# Editing a nanobody against a Bacteroidales Arm DNA-binding domain-containing protein

The target is an Arm DNA-binding domain-containing protein from Bacteroidales.

Target sequence, possibly a single domain: MATIKVKFRASSVEMKEGSLYYQVIHNRLARQVHTGYKLFPSEWDAGISEIVMDSGTEGGRRNYLLSVKTALAENLSRLRSIIAQQGCF

Starting nanobody, numbered sequentially along the chain: DVQLVESGGGLVNPGGSLRLSCAASGRTFSIKEVGWFRQAPGKEREFVVAINRGGSTYDAVSLEGRFTISRDNAKNTVYLQINSLRPEDTAVYYCASTDFELDNPAGTFELYEYWGQGTLVTVSS

Here is the predicted structure of the unmutated complex.
Amino acid sequence: MATIKVKFRASSVEMKEGSLYYQVIHNRLARQVHTGYKLFPSEWDAGISEIVMDSGTEGGRRNYLLSVKTALAENLSRLRSIIAQQGCF
Amino acid sequence: DVQLVESGGGLVNPGGSLRLSCAASGRTFSIKEVGWFRQAPGKEREFVVAINRGGSTYDAVSLEGRFTISRDNAKNTVYLQINSLRPEDTAVYYCASTDFELDNPAGTFELYEYWGQGTLVTVSS
């Protein structure tokens, strides 16, 4: 019964990318898992917890953001599987 | 996939020292953290110490610094040095790894994906 959410932490430095991380809540304990991925605040919609791209997103940045979306989904599935497996100890 | 093999367990006298090894093979470049855990008879598995890819270490406060982790990247091997051994240190010791970078690796065994078979350390009374 683990809850895993993708979260974004904005940088305190103006115009600097913020960090994506997972928050894992299991057995009433909250833990954070670093993703290593960085986004600008305009690239994140906190209301739906999704990466967004606007018309100004150029090819290289767009490819990066698409790769991050894919990796987030794969890692989320993997984290859920690992926690479910260890719950059988 | 990652395979982990522990070695170096055995019978030791109280106050003695022992060095355990954890040899990693397979997709070792993906490993972000390696940790040592132990499980005494009739008890739950508990965290001992961990080392991340950057070389930072984290240890369980209750173990009072008697457990030291180190790494030899050329051999893909992580070591656990156990000093001042006590009878309550008797347990099966497990090496485990995760491909995820954790903020606080202590007490988070459910986030470790790969585990060795364990090596038994027995401290005589």

All structures and binding outcomes here are computed predictions, and none has been measured.

## Design 1

In the binder's CDR3 loop, D103 rests against target Q32, and their backbones share a hydrogen bond. Does D to M at position 103 make a weaker binder?

No, a stronger one is predicted, and it becomes the baseline, the design on which further edits are made. M103 keeps those contacts and also reaches target Y21, V33 and H34, probably because its longer side chain covers more surface.

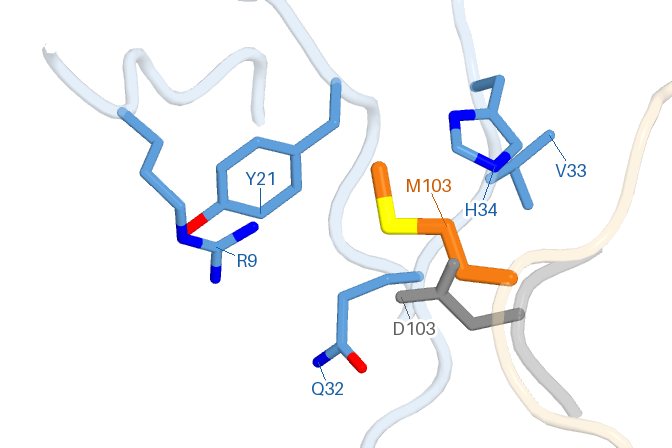
D to M at position 103 near target Y21, Q32, V33 and H34, with the old side chain gray, the new one orange and target residues blue. Here and below, any dashes link polar atoms that lie close in one sampled model; the text counts only contacts that most of the models share.

## Design 2

Binder N104 grazes target R31 and Q32, while L111 nestles against target V24, R31 and I83. Do N to M at position 104 and L to M at position 111 hold the target more firmly?

No, far less firmly in the prediction, so the baseline stays. No reliable pose emerges. Leucine's branched shape may matter, though either edit could be responsible.

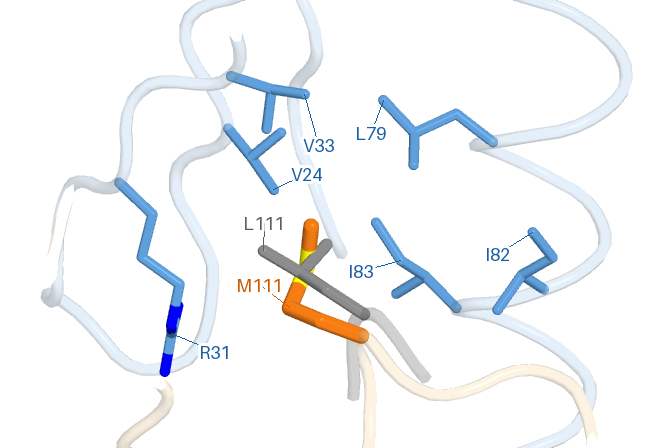
L to M at position 111, with target V24, R31 and I83.

## Design 3

Suppose we alter only that leucine beside target V24, R31 and I83. Is it true that L to T at position 111 would impair recognition?

True, predicted recognition suffers badly, and L111 stays. Again there is no dependable pose. Threonine is probably too small and polar for this largely hydrophobic patch.

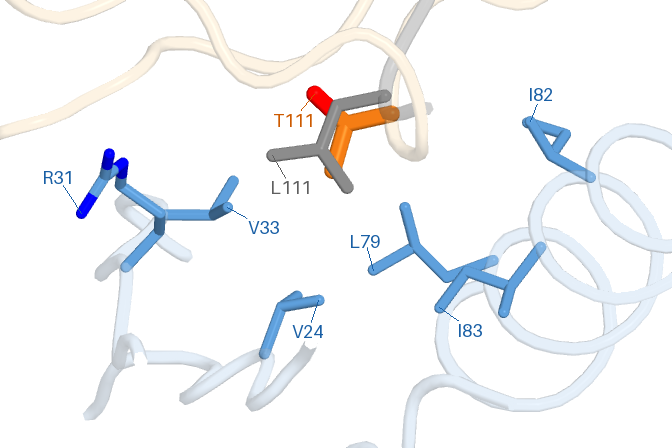
L to T at position 111, with target V24, L79 and I83.

## Design 4

Binder N104 skims target R31 and Q32, and E110 only brushes target H26, I82, I83 and Q86. What do N to D at position 104 and E to Y at position 110 do to affinity?

They raise predicted affinity, and both enter the baseline. D104 forms a salt bridge with target R31. Y110 lies against target V24, H26, I83 and Q86, with a backbone hydrogen bond to the last. Charge pairing and aromatic packing could each help, outweighing the loss of binder M103's backbone bond.

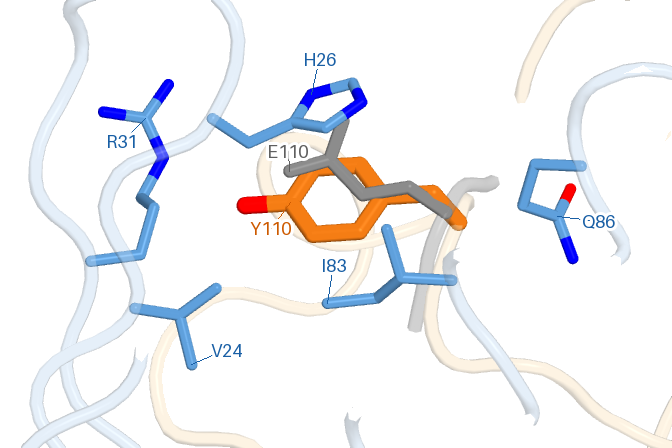
E to Y at position 110, with target V24, H26, I83 and Q86.

## Design 5

Binder V34, in CDR1, has no lasting target contact, while E101 leans on target H34 and pairs with its backbone. How does a design with V to M at position 34 and E to D at position 101 bind?

It is predicted to bind much like the baseline, which is retained. D101 makes the same contacts, plausibly because backbone pairing depends little on side-chain length.

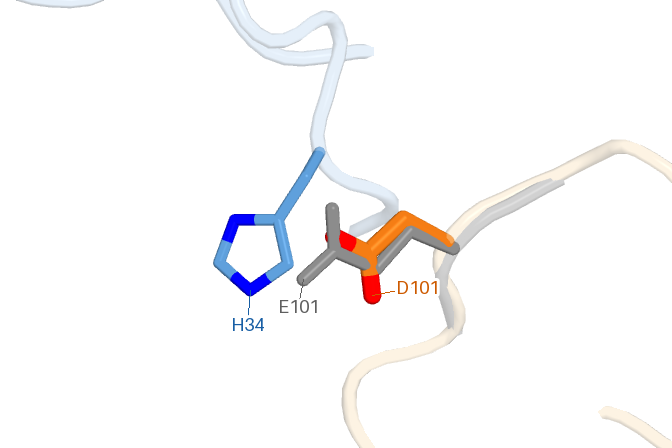
E to D at position 101, beside target H34.

## Design 6

Binder M103 touches target Q32 and H34, and Y110 covers target V24, H26, I83 and Q86. Do M to D at position 103 and Y to L at position 110 weaken binding?

Yes, modelled binding is weaker, and neither edit is kept. D103 regains the backbone bond to target Q32 but leaves H34, while L110 reaches only target H26 and Q86. Reduced coverage by the smaller side chains may be the cost.

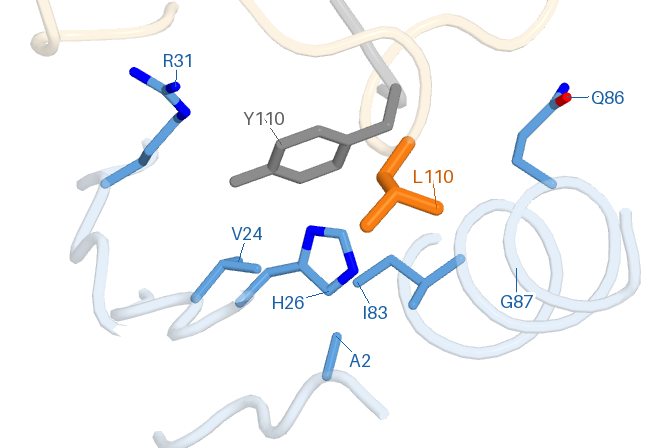
Y to L at position 110, with target V24, H26, I83 and Q86.

## Design 7

Binder D99 forms a salt bridge with target R78, and M103 meets target Q32 and H34. Would you expect a firmer hold from D to Q at position 99 with M to D at position 103?

The predicted hold is looser, so the baseline stands. D103 hydrogen-bonds to target H34, and binder Y114 to target R78, but neutral Q99 scarcely reaches that arginine. The new bonds may not repay the lost charge pair.

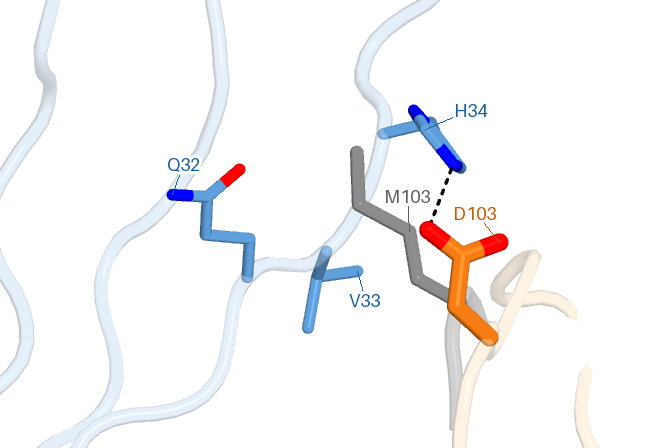
M to D at position 103, with target Q32, V33 and H34.

## Design 8

Binder Y110 sits against target V24, H26, I83 and Q86, while Y114 grazes target R78. Would Y to W at position 110 and Y to H at position 114 impair recognition?

Yes, severely in the prediction, and both are dropped. Tryptophan may be too bulky here, but without a trustworthy pose, contacts cannot settle the cause.

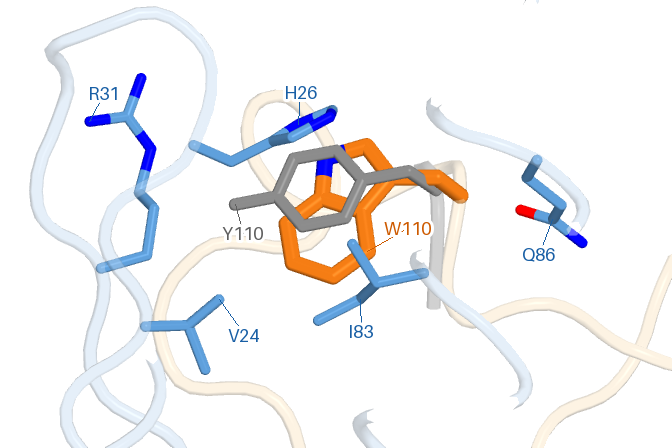
Y to W at position 110, with target V24, H26, I83 and Q86.

## Design 9

Binder Y112 lightly touches target I82 and Q86, while E113 pairs its charge with target R78 and rests on I82. What happens to affinity with Y to D at position 112 and E to L at position 113?

Computed affinity falls sharply, and the baseline holds. No reliable pose is found. Removing a partner for target R78 could hurt, as could placing a charge near its hydrophobic I82.

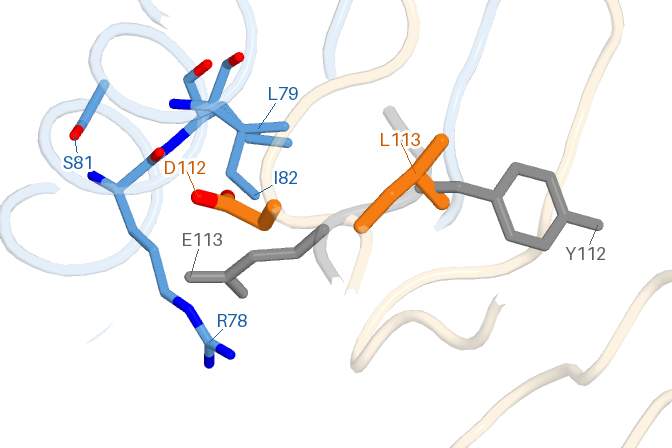
Y to D at position 112 and E to L at position 113, laid onto the earlier pose near target R78 and I82.

## Design 10

Binder M103 contacts target Q32 and H34, and T108 leans on target R31. How does binding compare after M to E at position 103 and T to M at position 108?

It is predicted to be tighter, and this becomes the baseline. E103 restores backbone pairing with target Q32 and adds a further hydrogen bond to that backbone. M108 keeps target R31 and extends to V24. Either the bonding or the longer hydrophobic reach could explain the gain.

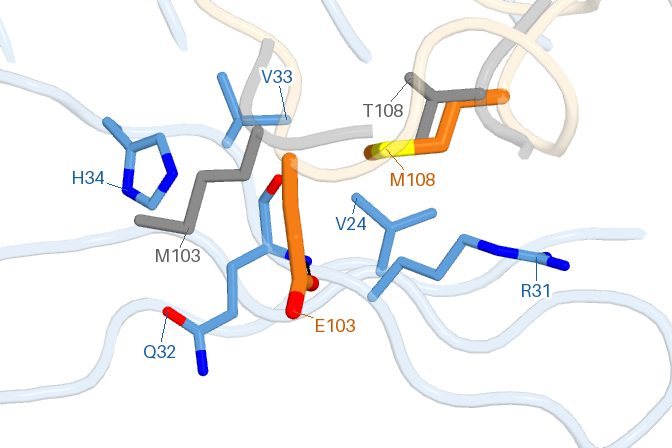
M to E at position 103 and T to M at position 108, with target V24, R31 and Q32.

## Design 11

Binder M108 lies against target V24 and R31, and F109 against target F89. Do M to D at position 108 and F to V at position 109 make a weaker binder?

Yes, a much weaker one is predicted, and neither edit survives. D108 gains a salt bridge to target R31 but leaves V24, while V109 touches target Q86 instead of F89. The charge pair apparently cannot replace the lost hydrophobic packing.

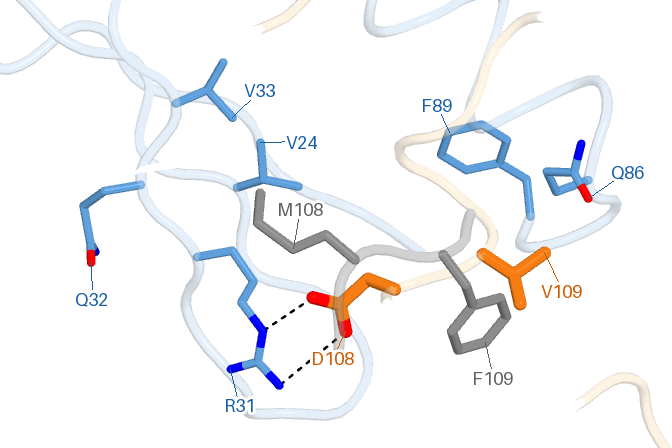
M to D at position 108 and F to V at position 109, with target V24, R31, Q86 and F89.

## Design 12

Binder L102 rests on target V33, and F109 on target F89. Is the target held more firmly after L to Q at position 102 and F to W at position 109?

No, far less firmly in the model, so we keep the baseline. W109 retains target F89 and adds Q86, but Q102 hardly meets the target strand, and binder D104 loses its salt bridge. Polar glutamine may be a poor neighbour for valine.

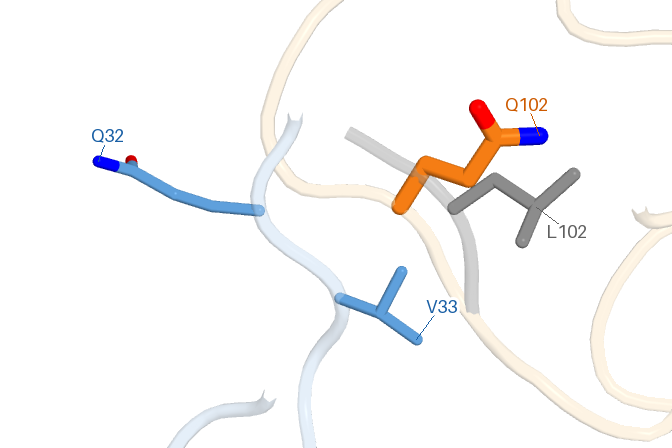
L to Q at position 102, with target Q32 and V33.

## Design 13

Binder D104 pairs with target R31, while F109 touches target F89. Is it true that D to W at position 104 and F to W at position 109 would impair recognition?

True, predicted recognition declines, and both are set aside. W104 finds no stable contact, and W109 shifts to target Q86 and C88. The missing salt bridge is a plausible cause, though it is not tested alone.

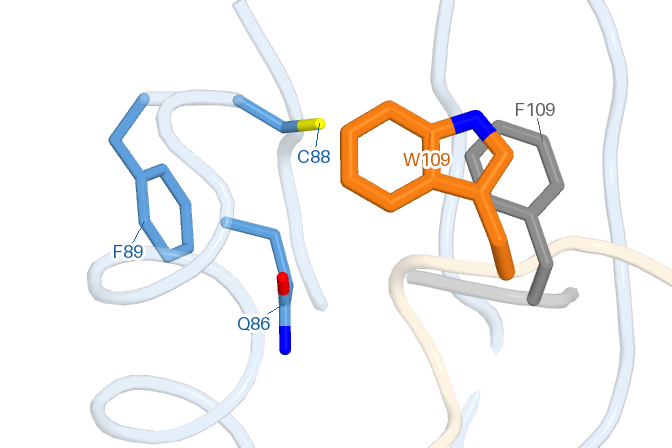
F to W at position 109, with target Q86, C88 and F89.

## Design 14

Return to binder L102, which sits on target V33. What does L to S at position 102 do to affinity by itself?

It greatly lowers predicted affinity, so leucine stays. S102 only skims target Q32 and V33, and binder L111 loses target L79. As with glutamine earlier, the result suggests that this position needs hydrophobic bulk.

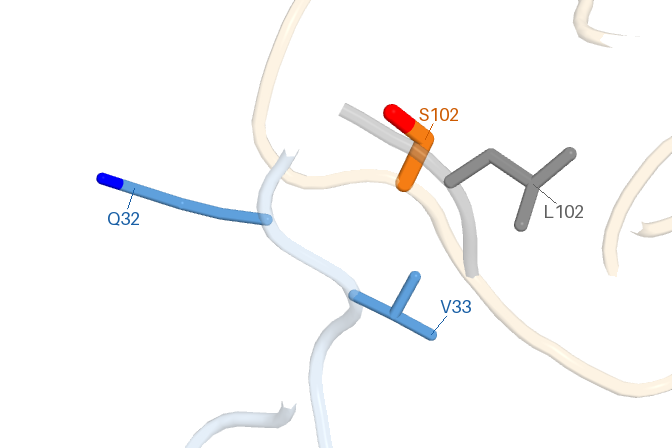
L to S at position 102, with target Q32 and V33.

## Design 15

Neither binder E33, in CDR1, nor A106, in CDR3, touches the target consistently. How does a design with E to H at position 33 and A to G at position 106 bind?

More tightly, according to the prediction, and both edits join the baseline. Neither new residue makes steady contact, and binder R45, F109 and W115 all leave target F89. The contacts do not explain this gain.

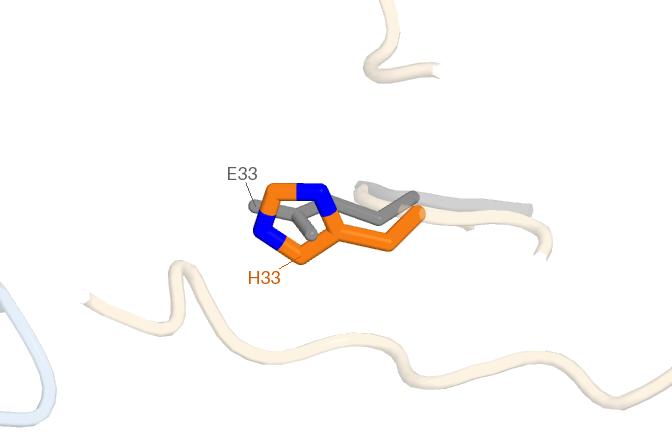
E to H at position 33, with no target residue close enough to draw.

## Design 16

Binder E101 pairs with the backbone of target H34, while P105 has no lasting contact. Do E to T at position 101 and P to G at position 105 weaken binding?

Yes, predicted binding is far weaker, and both are discarded. T101 keeps its contacts, but binder Y110 loses target V24 and binder L111 loses target L79. Replacing rigid proline may loosen the loop, though threonine could contribute.

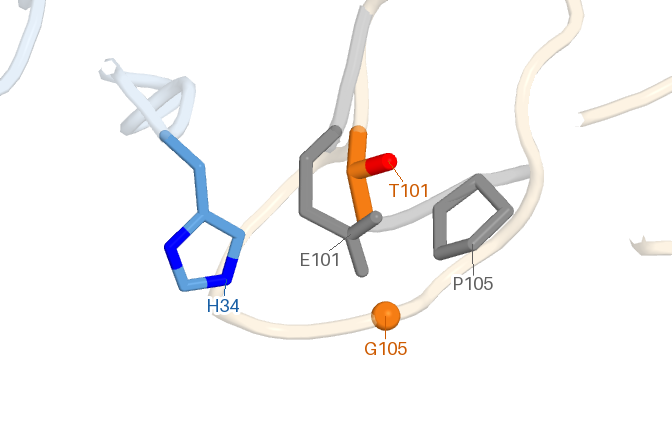
E to T at position 101 and P to G at position 105, with target H34.

## Design 17

Binder F100 lies among target V33, N75, R78, L79 and I82, and E113 engages target R78 and I82. Might F to N at position 100 and E to W at position 113 give a firmer hold?

No, the expected hold is far weaker, leaving the baseline in place. No credible pose appears. Losing both a well-surrounded ring and a salt bridge is the likely reason, with their shares unknown.

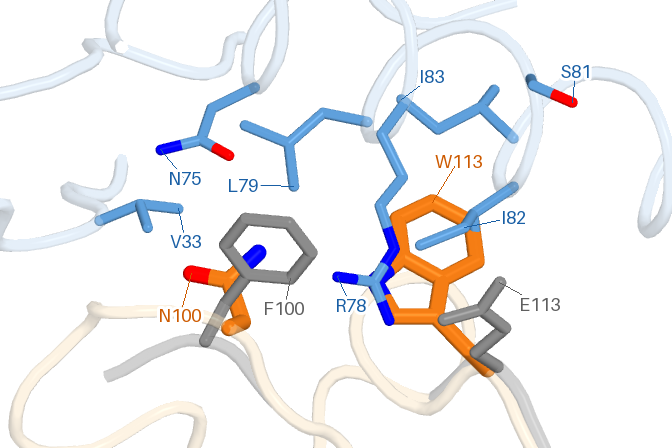
F to N at position 100 and E to W at position 113, laid onto the earlier pose near target V33, R78, L79 and I82.

## Design 18

Binder D99 pairs with target R78, and Y110 now rests on target V24 and H26. Would D to Q at position 99 and Y to L at position 110 impair recognition?

Yes, predicted recognition drops steeply, and neither is carried forward. Q99 lacks the salt bridge, and L110 trades target V24 for Q86. Both edits appeared in earlier setbacks, suggesting that the acid and ring matter, though neither is isolated.

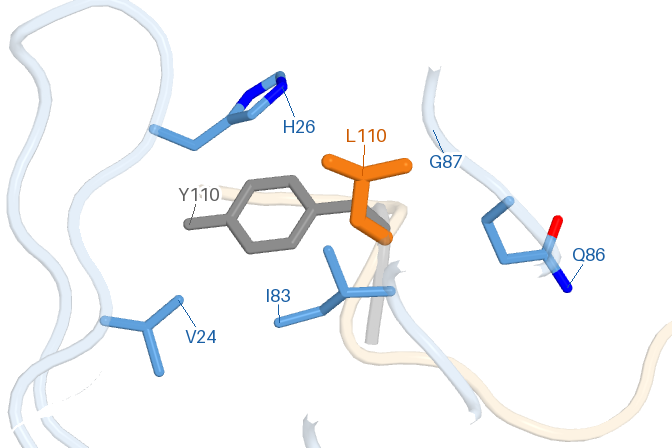
Y to L at position 110, with target V24, H26 and Q86.

## Design 19

Binder M108 spans target V24 and R31. What does M to G at position 108 do to affinity?

It lowers predicted affinity, so methionine remains. G108 merely brushes target R31, and new hydrogen bonds from binder R45 and G107 apparently fail to compensate. This single edit suggests that methionine's packing is useful.

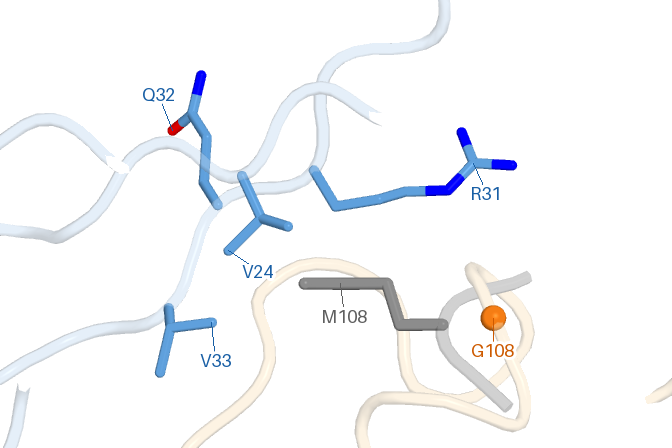
M to G at position 108, with target V24 and R31.

## What this target wants from a binder

Design 15 is the best overall, with a confidently modelled interface and far better predicted binding than the start. It carries H33, E103, D104, G106, M108 and Y110.

Final sequence: DVQLVESGGGLVNPGGSLRLSCAASGRTFSIKHVGWFRQAPGKEREFVVAINRGGSTYDAVSLEGRFTISRDNAKNTVYLQINSLRPEDTAVYYCASTDFELEDPGGMFYLYEYWGQGTLVTVSS

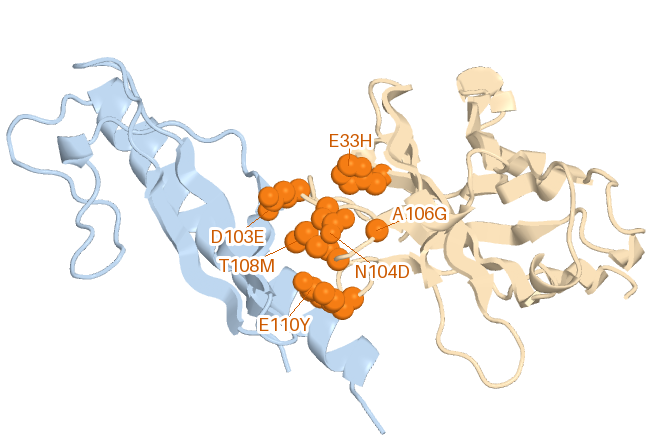
The final complex, with the target pale blue, the binder pale orange and side chains that differ from the start as orange spheres.

The predictions favor an interface carried by CDR3, with hydrophobic side chains covering the target's helix and strands. Binder F100 sits among target V33, L79 and I82, L111 meets target L79 and I83, and M108 and Y110 share target V24. Single edits most directly support leucine at binder positions 102 and 111 and methionine at 108.

Around that core, they favor acids facing arginines: binder D99 and E113 for target R78, and D104 for target R31. Binder positions 101 and 103 pair with the backbones of target H34 and Q32. Either acid seems acceptable at 101, while 103 appears to prefer something longer than aspartate. Contact with target F89 looks dispensable.

The predictions argue against small or polar replacements at the hydrophobic positions. With less certainty, since the edits came in pairs, they also discourage removing the salt bridges, replacing binder P105 or F109, and exchanging Y110 for leucine or tryptophan.